# Variants of an antibody Fv against a DUF3081 domain-containing protein

A phenylalanine set between two aspartates in a loop is the most distinctive residue of the site examined here, on a DUF3081 domain-containing protein from Alteromonadales.

Target sequence: MKNQLDVSGLLAAFNKISQYGQRTESGYKLDGIEASSDFDGYTVYLSDGVSQLTVFFHNKYQLDTPDNAASERLLNKLTYIQTHEY

Starting Fv: VH: QVQLVQSGAEVAKPGTSVKLSCKASGYTLPLSSSQWVKQRPGQGLEWIGTIKLWIGKKGYAQKFQGKATLTADKSSKTVYMHLSSLASEDSAVYYCARLEIFDGELYIYWGQGTSVTVSS VL: DIVMTQSHLSMSTSLGDPVSITCKASQDVGDRLAWYQQKPGQSPRRLIYSNTERQIGVPDRFTGSGAGTDFTFTISSVQAEDLAVYYCQQSSRRQLTFGGGTKLEIK

Predicted starting complex, target first:
Amino acid sequence: MKNQLDVSGLLAAFNKISQYGQRTESGYKLDGIEASSDFDGYTVYLSDGVSQLTVFFHNKYQLDTPDNAASERLLNKLTYIQTHEY
Amino acid sequence: QVQLVQSGAEVAKPGTSVKLSCKASGYTLPLSSSQWVKQRPGQGLEWIGTIKLWIGKKGYAQKFQGKATLTADKSSKTVYMHLSSLASEDSAVYYCARLEIFDGELYIYWGQGTSVTVSS
Amino acid sequence: DIVMTQSHLSMSTSLGDPVSITCKASQDVGDRLAWYQQKPGQSPRRLIYSNTERQIGVPDRFTGSGAGTDFTFTISSVQAEDLAVYYCQQSSRRQLTFGGGTKLEIK
């Protein structure tokens, strides 16, 4: 259900990962999700190592995933991070 | 809205170093980066390097590796550029820029520039 | 390194006329192409990013077009305040490279 994603919520999850997560080589990681960005700041990435959500300007996104079960795992973790109090 | 204020003009002797600053005022976002650009008198723009402010990761043009060093102080919202081993060709105006992603849109802000003069 | 070439050092035009400034990349840069304006004595200002996207607050008379290695920046109706040097910039492959600039003079 790719059209169900709210980009503001995705960026809120990104901000929580960057604030409360553990530093990695390319970004921050929290609850199994790594947040990173490209070099010139055009896009940001959220990944659980299996699936990747790419967020673009103009409220666009792309989900790269091997199957529906993997996509659900990533999206459920992002919703948890978005709403969880740390 | 972000406003970038760069440090004042520098006059330096050859072989010395300078540290320039670029401070953001207003609100800022964790997901941002800062780019630095050099412009010699009567000449075009030259990219020096970029720092991703939220992770501190840096990239430099090959020409400026070993010459320029970018650092950031998140608490003061300030990015610094250290220029080492100054020579006459380092005399230029140096600009900082800040790229930010807000509400799915990409914003860019520029500082006013800092003049560096390396006197012989 | 990717070389960005703007073939015209300067161009002269009249108020209200269209003008186009070209930029060639030595390699395919995709859509990672920006256009900057620098007025005399001022900081650079990015007008166009991602080849065709205007920054917020940039008038719609400014457009970008092209693909791959050949890019064009167009002002549909030149205004007096458009007196500036215009630079293309690529940001592919973790490097940023500016073109040499094209000075727009208004007669």

All structures and effects were computed, and none has been confirmed by experiment. Numbering is sequential along each chain. Binder residues carry the prefix VH or VL, and unprefixed residues belong to the target. Each mutant was made from, and compared with, the best design so far, termed the parent.

## The acidic loop and its neighbours

The edit VL R32→K replaced an arginine that formed salt bridges with D38 and D40 and lay against Y42. The complex showed essentially unchanged predicted binding, and the parent was retained. Lysine made the same contacts, suggesting that either long cation could serve.

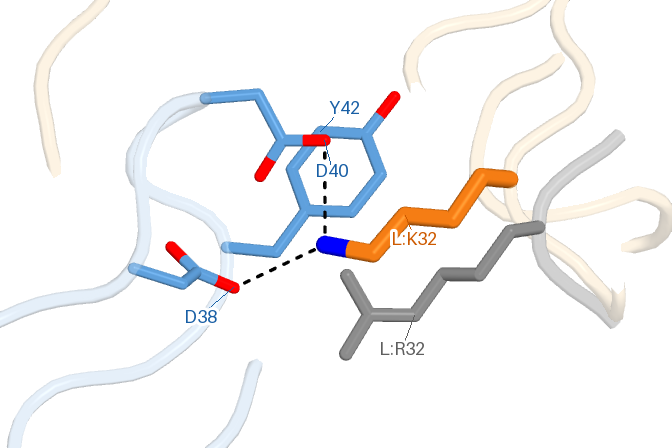
VL R32→K, with the old side chain in gray, the new one in orange and target D38, D40 and Y42 in blue. In every panel, a dashed line is a polar contact in that particular model; the text goes by what most predictions agree on, which may be fewer bonds.

VH G59→W + VL R32→N altered the same arginine and a glycine that grazed F39. This mutant was predicted to bind worse than the parent and could not be placed reliably. Lost charge or added bulk could have been responsible.

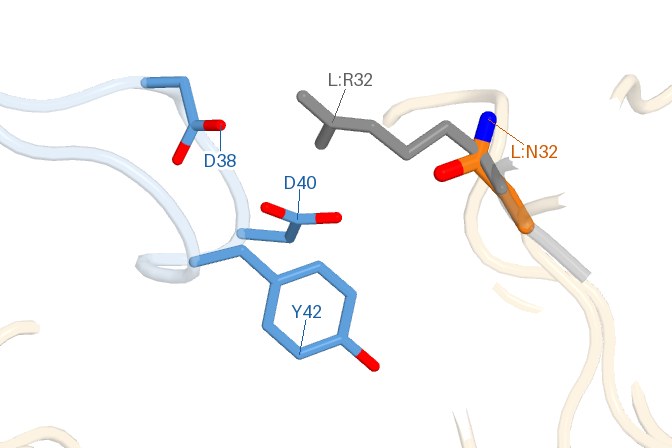
VL R32→N beside target D38, D40 and Y42.

In VH I101→L + VL E53→N, the isoleucine had brushed G41 and V44, while the glutamate had met F57 and hydrogen-bonded to H58. The modelled grip neither tightened nor loosened, so the parent stood. Leucine reached V44 and F57, and asparagine kept the H58 bond, which apparently required no negative charge.

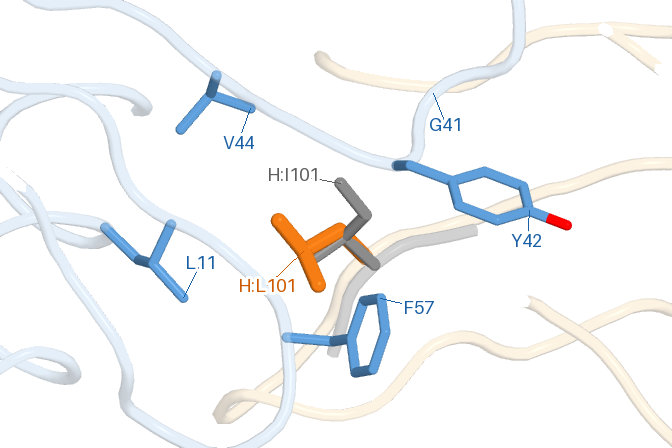
VH I101→L among target G41, V44 and F57.

## CDR-H2 and the R23 loop

VH I55→L exchanged a residue that rested on G27 and Y28 and bonded through its backbone to R23. The complex showed improved predicted binding, and this mutant became the parent. Leucine kept the R23 and G27 contacts; VH P30 and VH L31 gained packing against S18, while VH W54 lost several contacts. The benefit may have come from a resettling of the neighbouring loops.

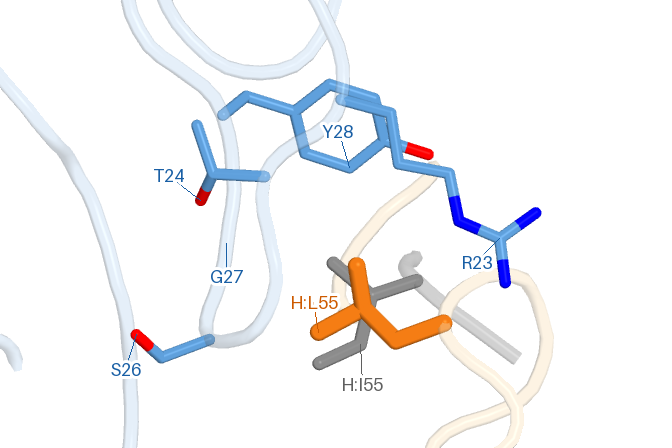
VH I55→L near target R23, G27 and Y28.

## The surface around D40, Y42 and F57

VH G104→P + VL R32→P replaced a glycine at the fringe of L11 and F57 and the arginine bridging D38 and D40, now also bonded to T43. The mutant was predicted to bind far worse than the parent, with no dependable pose. The salt bridges were no longer possible, and either proline may also have distorted its loop.

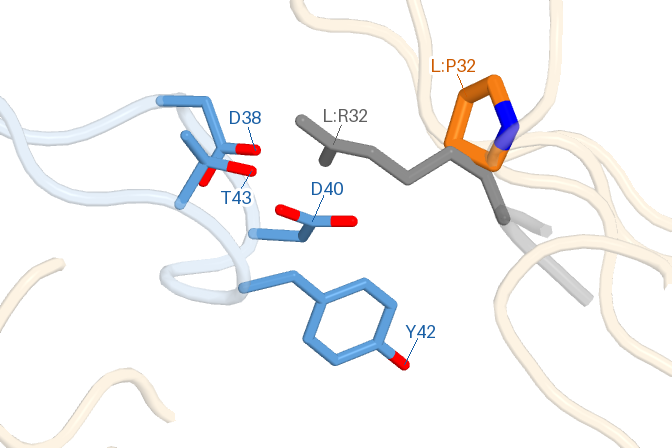
VL R32→P with target D38, D40, Y42 and T43.

VL Y49→V + VL S91→Y changed a tyrosine lying on Y42 and a serine hydrogen-bonded to D40. The computed grip loosened, and the binding geometry became uncertain. A ring may not have fitted where the small serine met D40, although the edits were not separated.

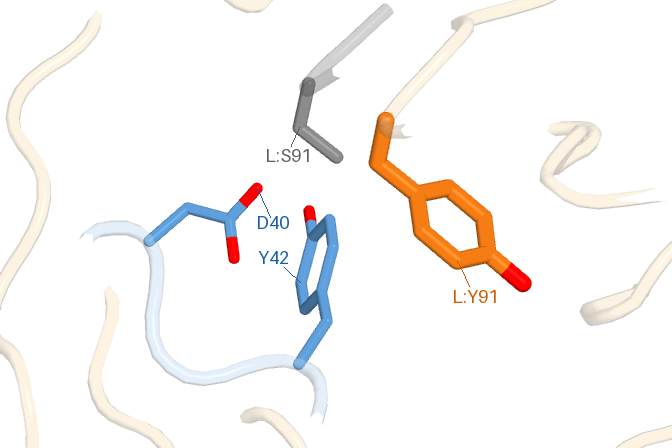
VL S91→Y next to target D40 and Y42.

VH I101→Y + VL S91→K altered that serine and an isoleucine now packed against F14 and F57. The complex showed impaired predicted binding and yielded no trustworthy contacts. Although lysine could in principle pair with D40, either larger side chain might have crowded the interface.

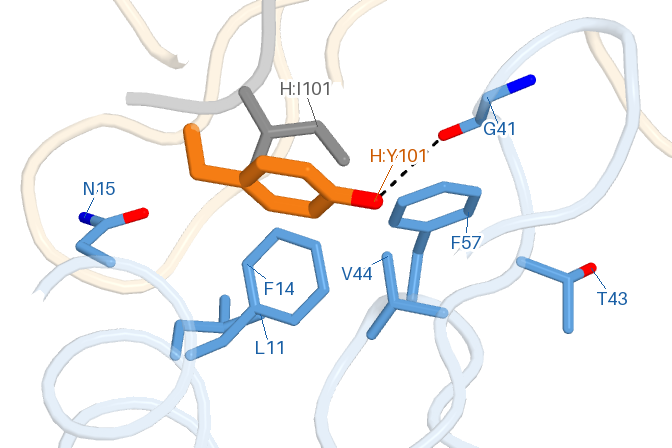
VH I101→Y among target L11, F14, V44 and F57.

## The R23 loop and the aspartate pair

VH W54→H + VH L55→R replaced two residues whose backbones bonded to R23, the leucine also touching G27. The mutant was predicted to bind about as well as the parent, which was kept. Histidine added hydrogen bonds to the T24 and G27 backbones, whereas arginine met E25 but brought like charge near R23. Gains and costs may have cancelled.

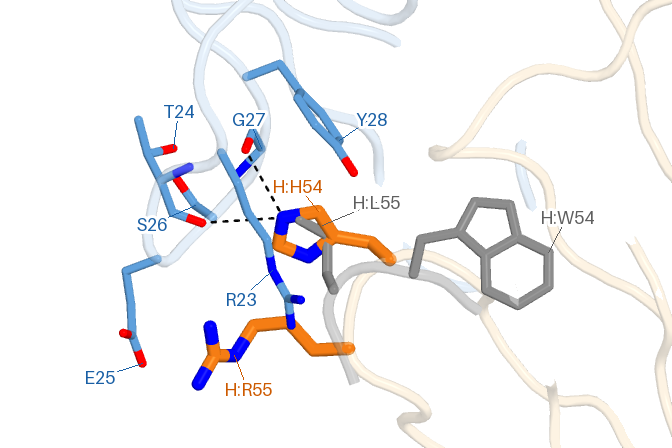
VH W54→H + VH L55→R along target residues R23 to Y28.

VL R32→Y changed only the arginine engaging D38, D40, Y42 and T43. The modelled grip loosened greatly, and no reliable pose emerged. This single edit isolated the position's importance, probably because a neutral ring could not compensate two neighbouring carboxylates.

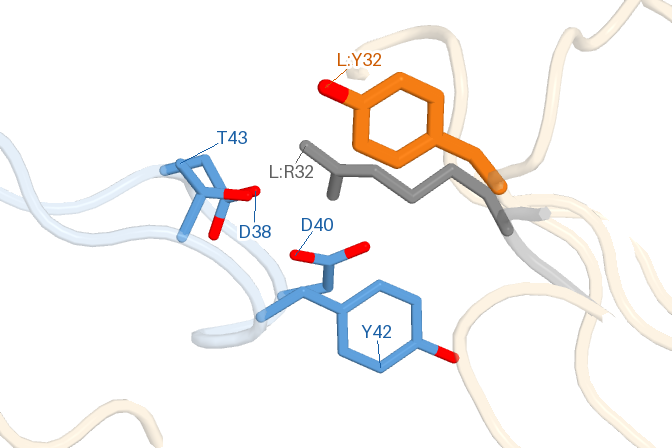
VL R32→Y facing target D38, D40, Y42 and T43.

## CDR-H3 and the adjoining surfaces

VH L106→Y + VL S91→K replaced a leucine seated against G41, Y42 and F57, along with the serine at D40. The complex showed impaired predicted binding, and its arrangement was unresolved. Every mutant enlarging VL S91 had fared worse, consistent with limited room, but each carried a second edit.

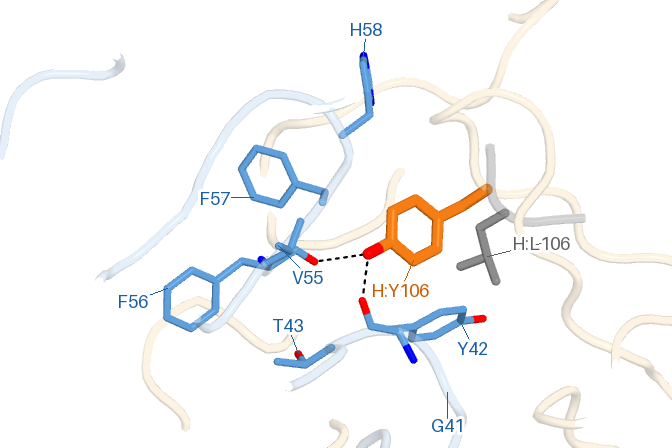
VH L106→Y near target G41, Y42 and F57.

In VH L99→W + VL Y49→V, the leucine had touched D40 and the tyrosine Y42. The mutant was predicted to bind better than the parent, and both edits were carried forward. Tryptophan spread over S37, G41 and V44, valine still met Y42, and VL D31 gained a salt bridge with K60. The broad indole was a plausible contributor, though it was not tested alone.

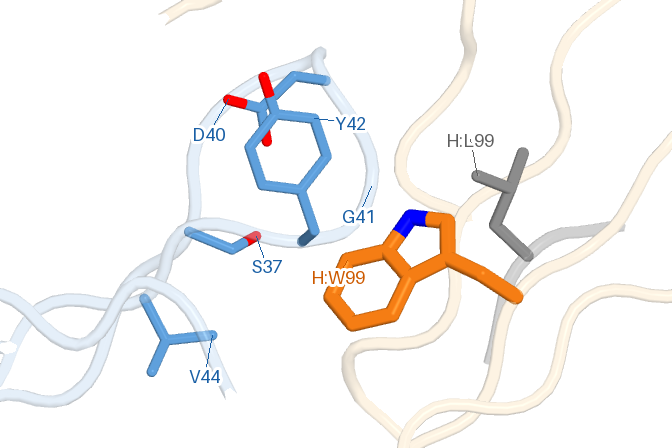
VH L99→W with target S37, D40, G41 and V44.

VH L55→K + VL V49→Y replaced a leucine contacting R23, G27 and Y28 and returned the valine on Y42 to tyrosine. The predicted grip tightened greatly, making this mutant the parent. Tyrosine covered both Y42 and F57, lysine scarcely reached R23, and VH S33 gained contacts with F39, although the VL D31 salt bridge was lost. Restored aromatic packing may have helped, but neither edit could be credited individually.

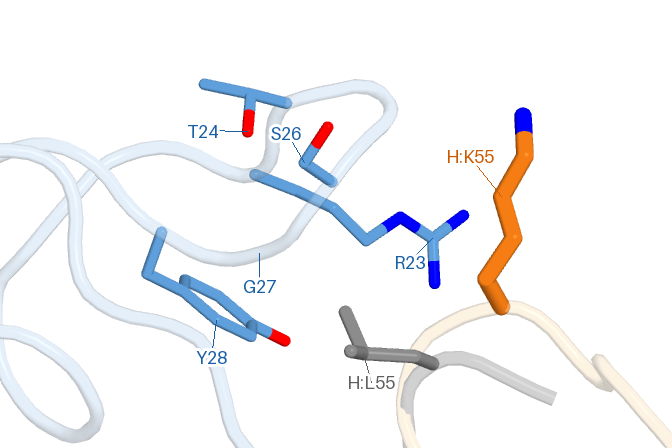
VH L55→K near target R23, G27 and Y28.

VH L106→K altered the leucine against G41, Y42 and F57 on its own. The complex showed severely impaired predicted binding. Lysine still touched F57 and hydrogen-bonded to the backbones of G41, Y42 and F56, but these bonds probably could not repay the cost of stripping water from a charge in so nonpolar a setting.

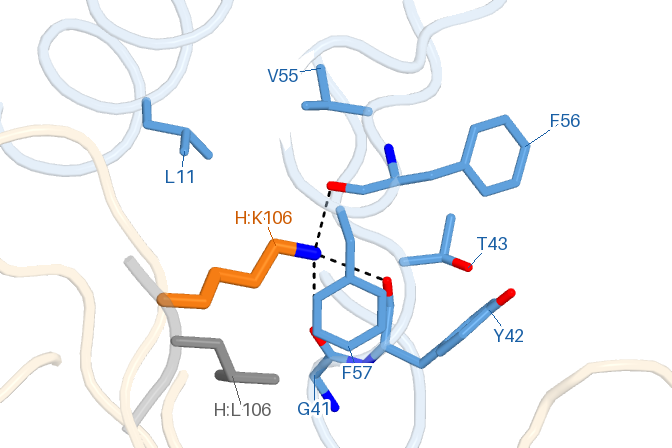
VH L106→K among target G41, Y42, F56 and F57.

## The patch around F14 and Y28

In VH L31→M + VH I101→R, the leucine had spanned F14, S18, G27, Y28, A35 and S36, and the isoleucine L11, F14 and F57. The mutant was predicted to bind far worse than the parent. Methionine preserved the packing but lost a backbone bond to S37, while arginine reached the same three backbone positions as the preceding lysine. Charge burial was again a possible cause, though methionine may have contributed.

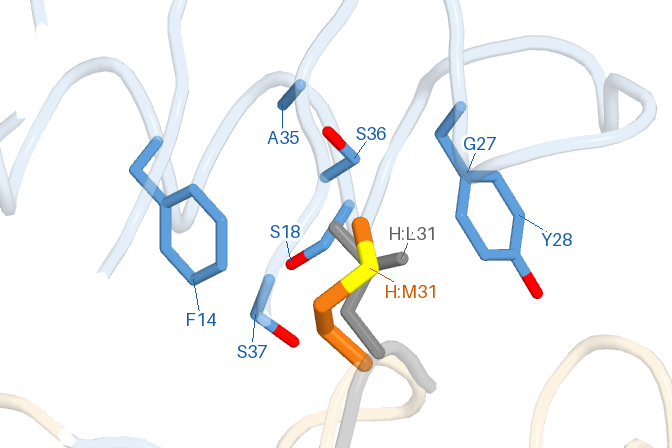
VH L31→M against target F14, S18, Y28 and S37.

VH W54→Y exchanged a tryptophan that leaned on Y28 and bonded through its backbone to R23. The modelled grip was about the same, and the parent remained. Tyrosine kept both interactions and added packing against R23, S26 and G27, suggesting that this position tolerated different rings without rewarding extra contact.

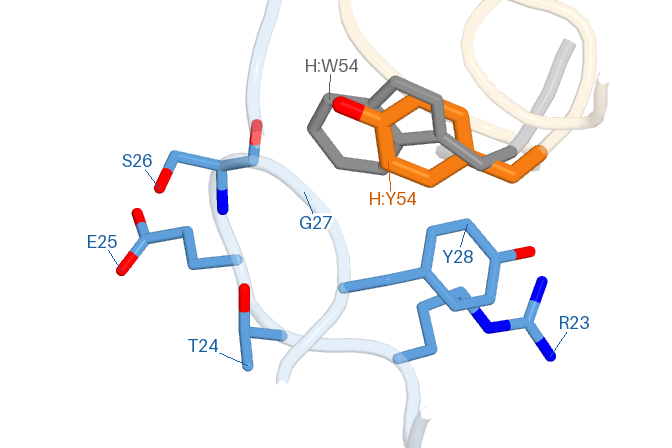
VH W54→Y beside target R23, S26, G27 and Y28.

VH L31→V + VH L106→M replaced the leucine spanning the F14 patch and the one against G41, Y42 and F57. The complex showed greatly impaired predicted binding. Valine packed against only F14 and Y28, and methionine lost G41. Since both edits were nonpolar, shape appeared to matter at one or both positions.

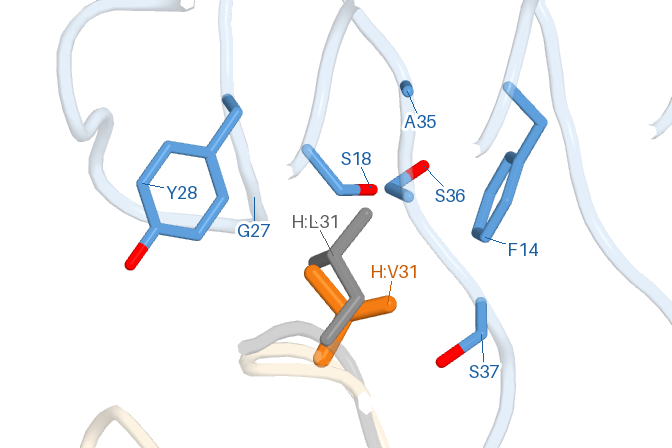
VH L31→V with target F14, S18, Y28, A35 and S36.

## The interface as a whole

The best design was the parent established by VH L55→K + VL V49→Y. It differed from the start only by VH I55→K + VH L99→W and was predicted to bind far better, with a confidently modelled interface.

Final Fv: VH: QVQLVQSGAEVAKPGTSVKLSCKASGYTLPLSSSQWVKQRPGQGLEWIGTIKLWKGKKGYAQKFQGKATLTADKSSKTVYMHLSSLASEDSAVYYCARWEIFDGELYIYWGQGTSVTVSS VL: DIVMTQSHLSMSTSLGDPVSITCKASQDVGDRLAWYQQKPGQSPRRLIYSNTERQIGVPDRFTGSGAGTDFTFTISSVQAEDLAVYYCQQSSRRQLTFGGGTKLEIK

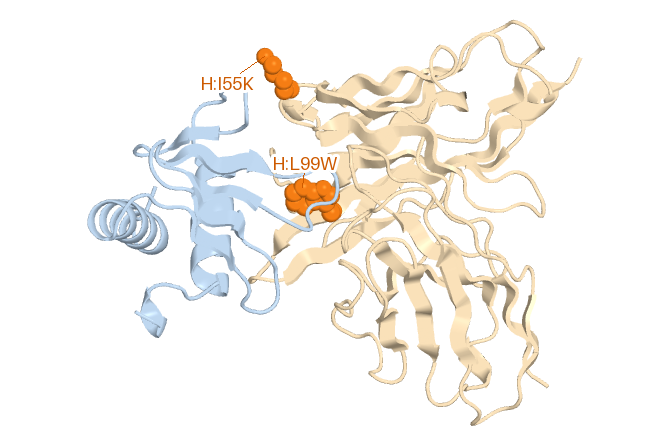
The final complex, with the target in pale blue, the binder in pale orange and side chains that differ from the start as orange spheres.

At the acidic loop, the predictions favored arginine or lysine at VL 32 to pair with D38 and D40. The best design also placed a small hydrogen-bonding serine at VL 91 and a broad tryptophan at VH 99, and it surrounded F39 with VH S33, VH T50, VH K52, VL R94 and VL L96.

On the nonpolar surfaces, the favored combination was leucine at VH 31 for F14 and Y28, isoleucine or perhaps leucine at VH 101 for F57, and leucine at VH 106 with tyrosine at VL 49 for Y42 and F57. VH 54 and VH 55 allowed more variety. The predictions argued most directly against a neutral ring at VL 32 and a positive charge at VH 106, even one that added hydrogen bonds. Less certainly, because the edits were paired, they disfavored other neutral residues at VL 32, larger side chains at VL 91 or VH 101, and reshaping the leucines at VH 31 and VH 106.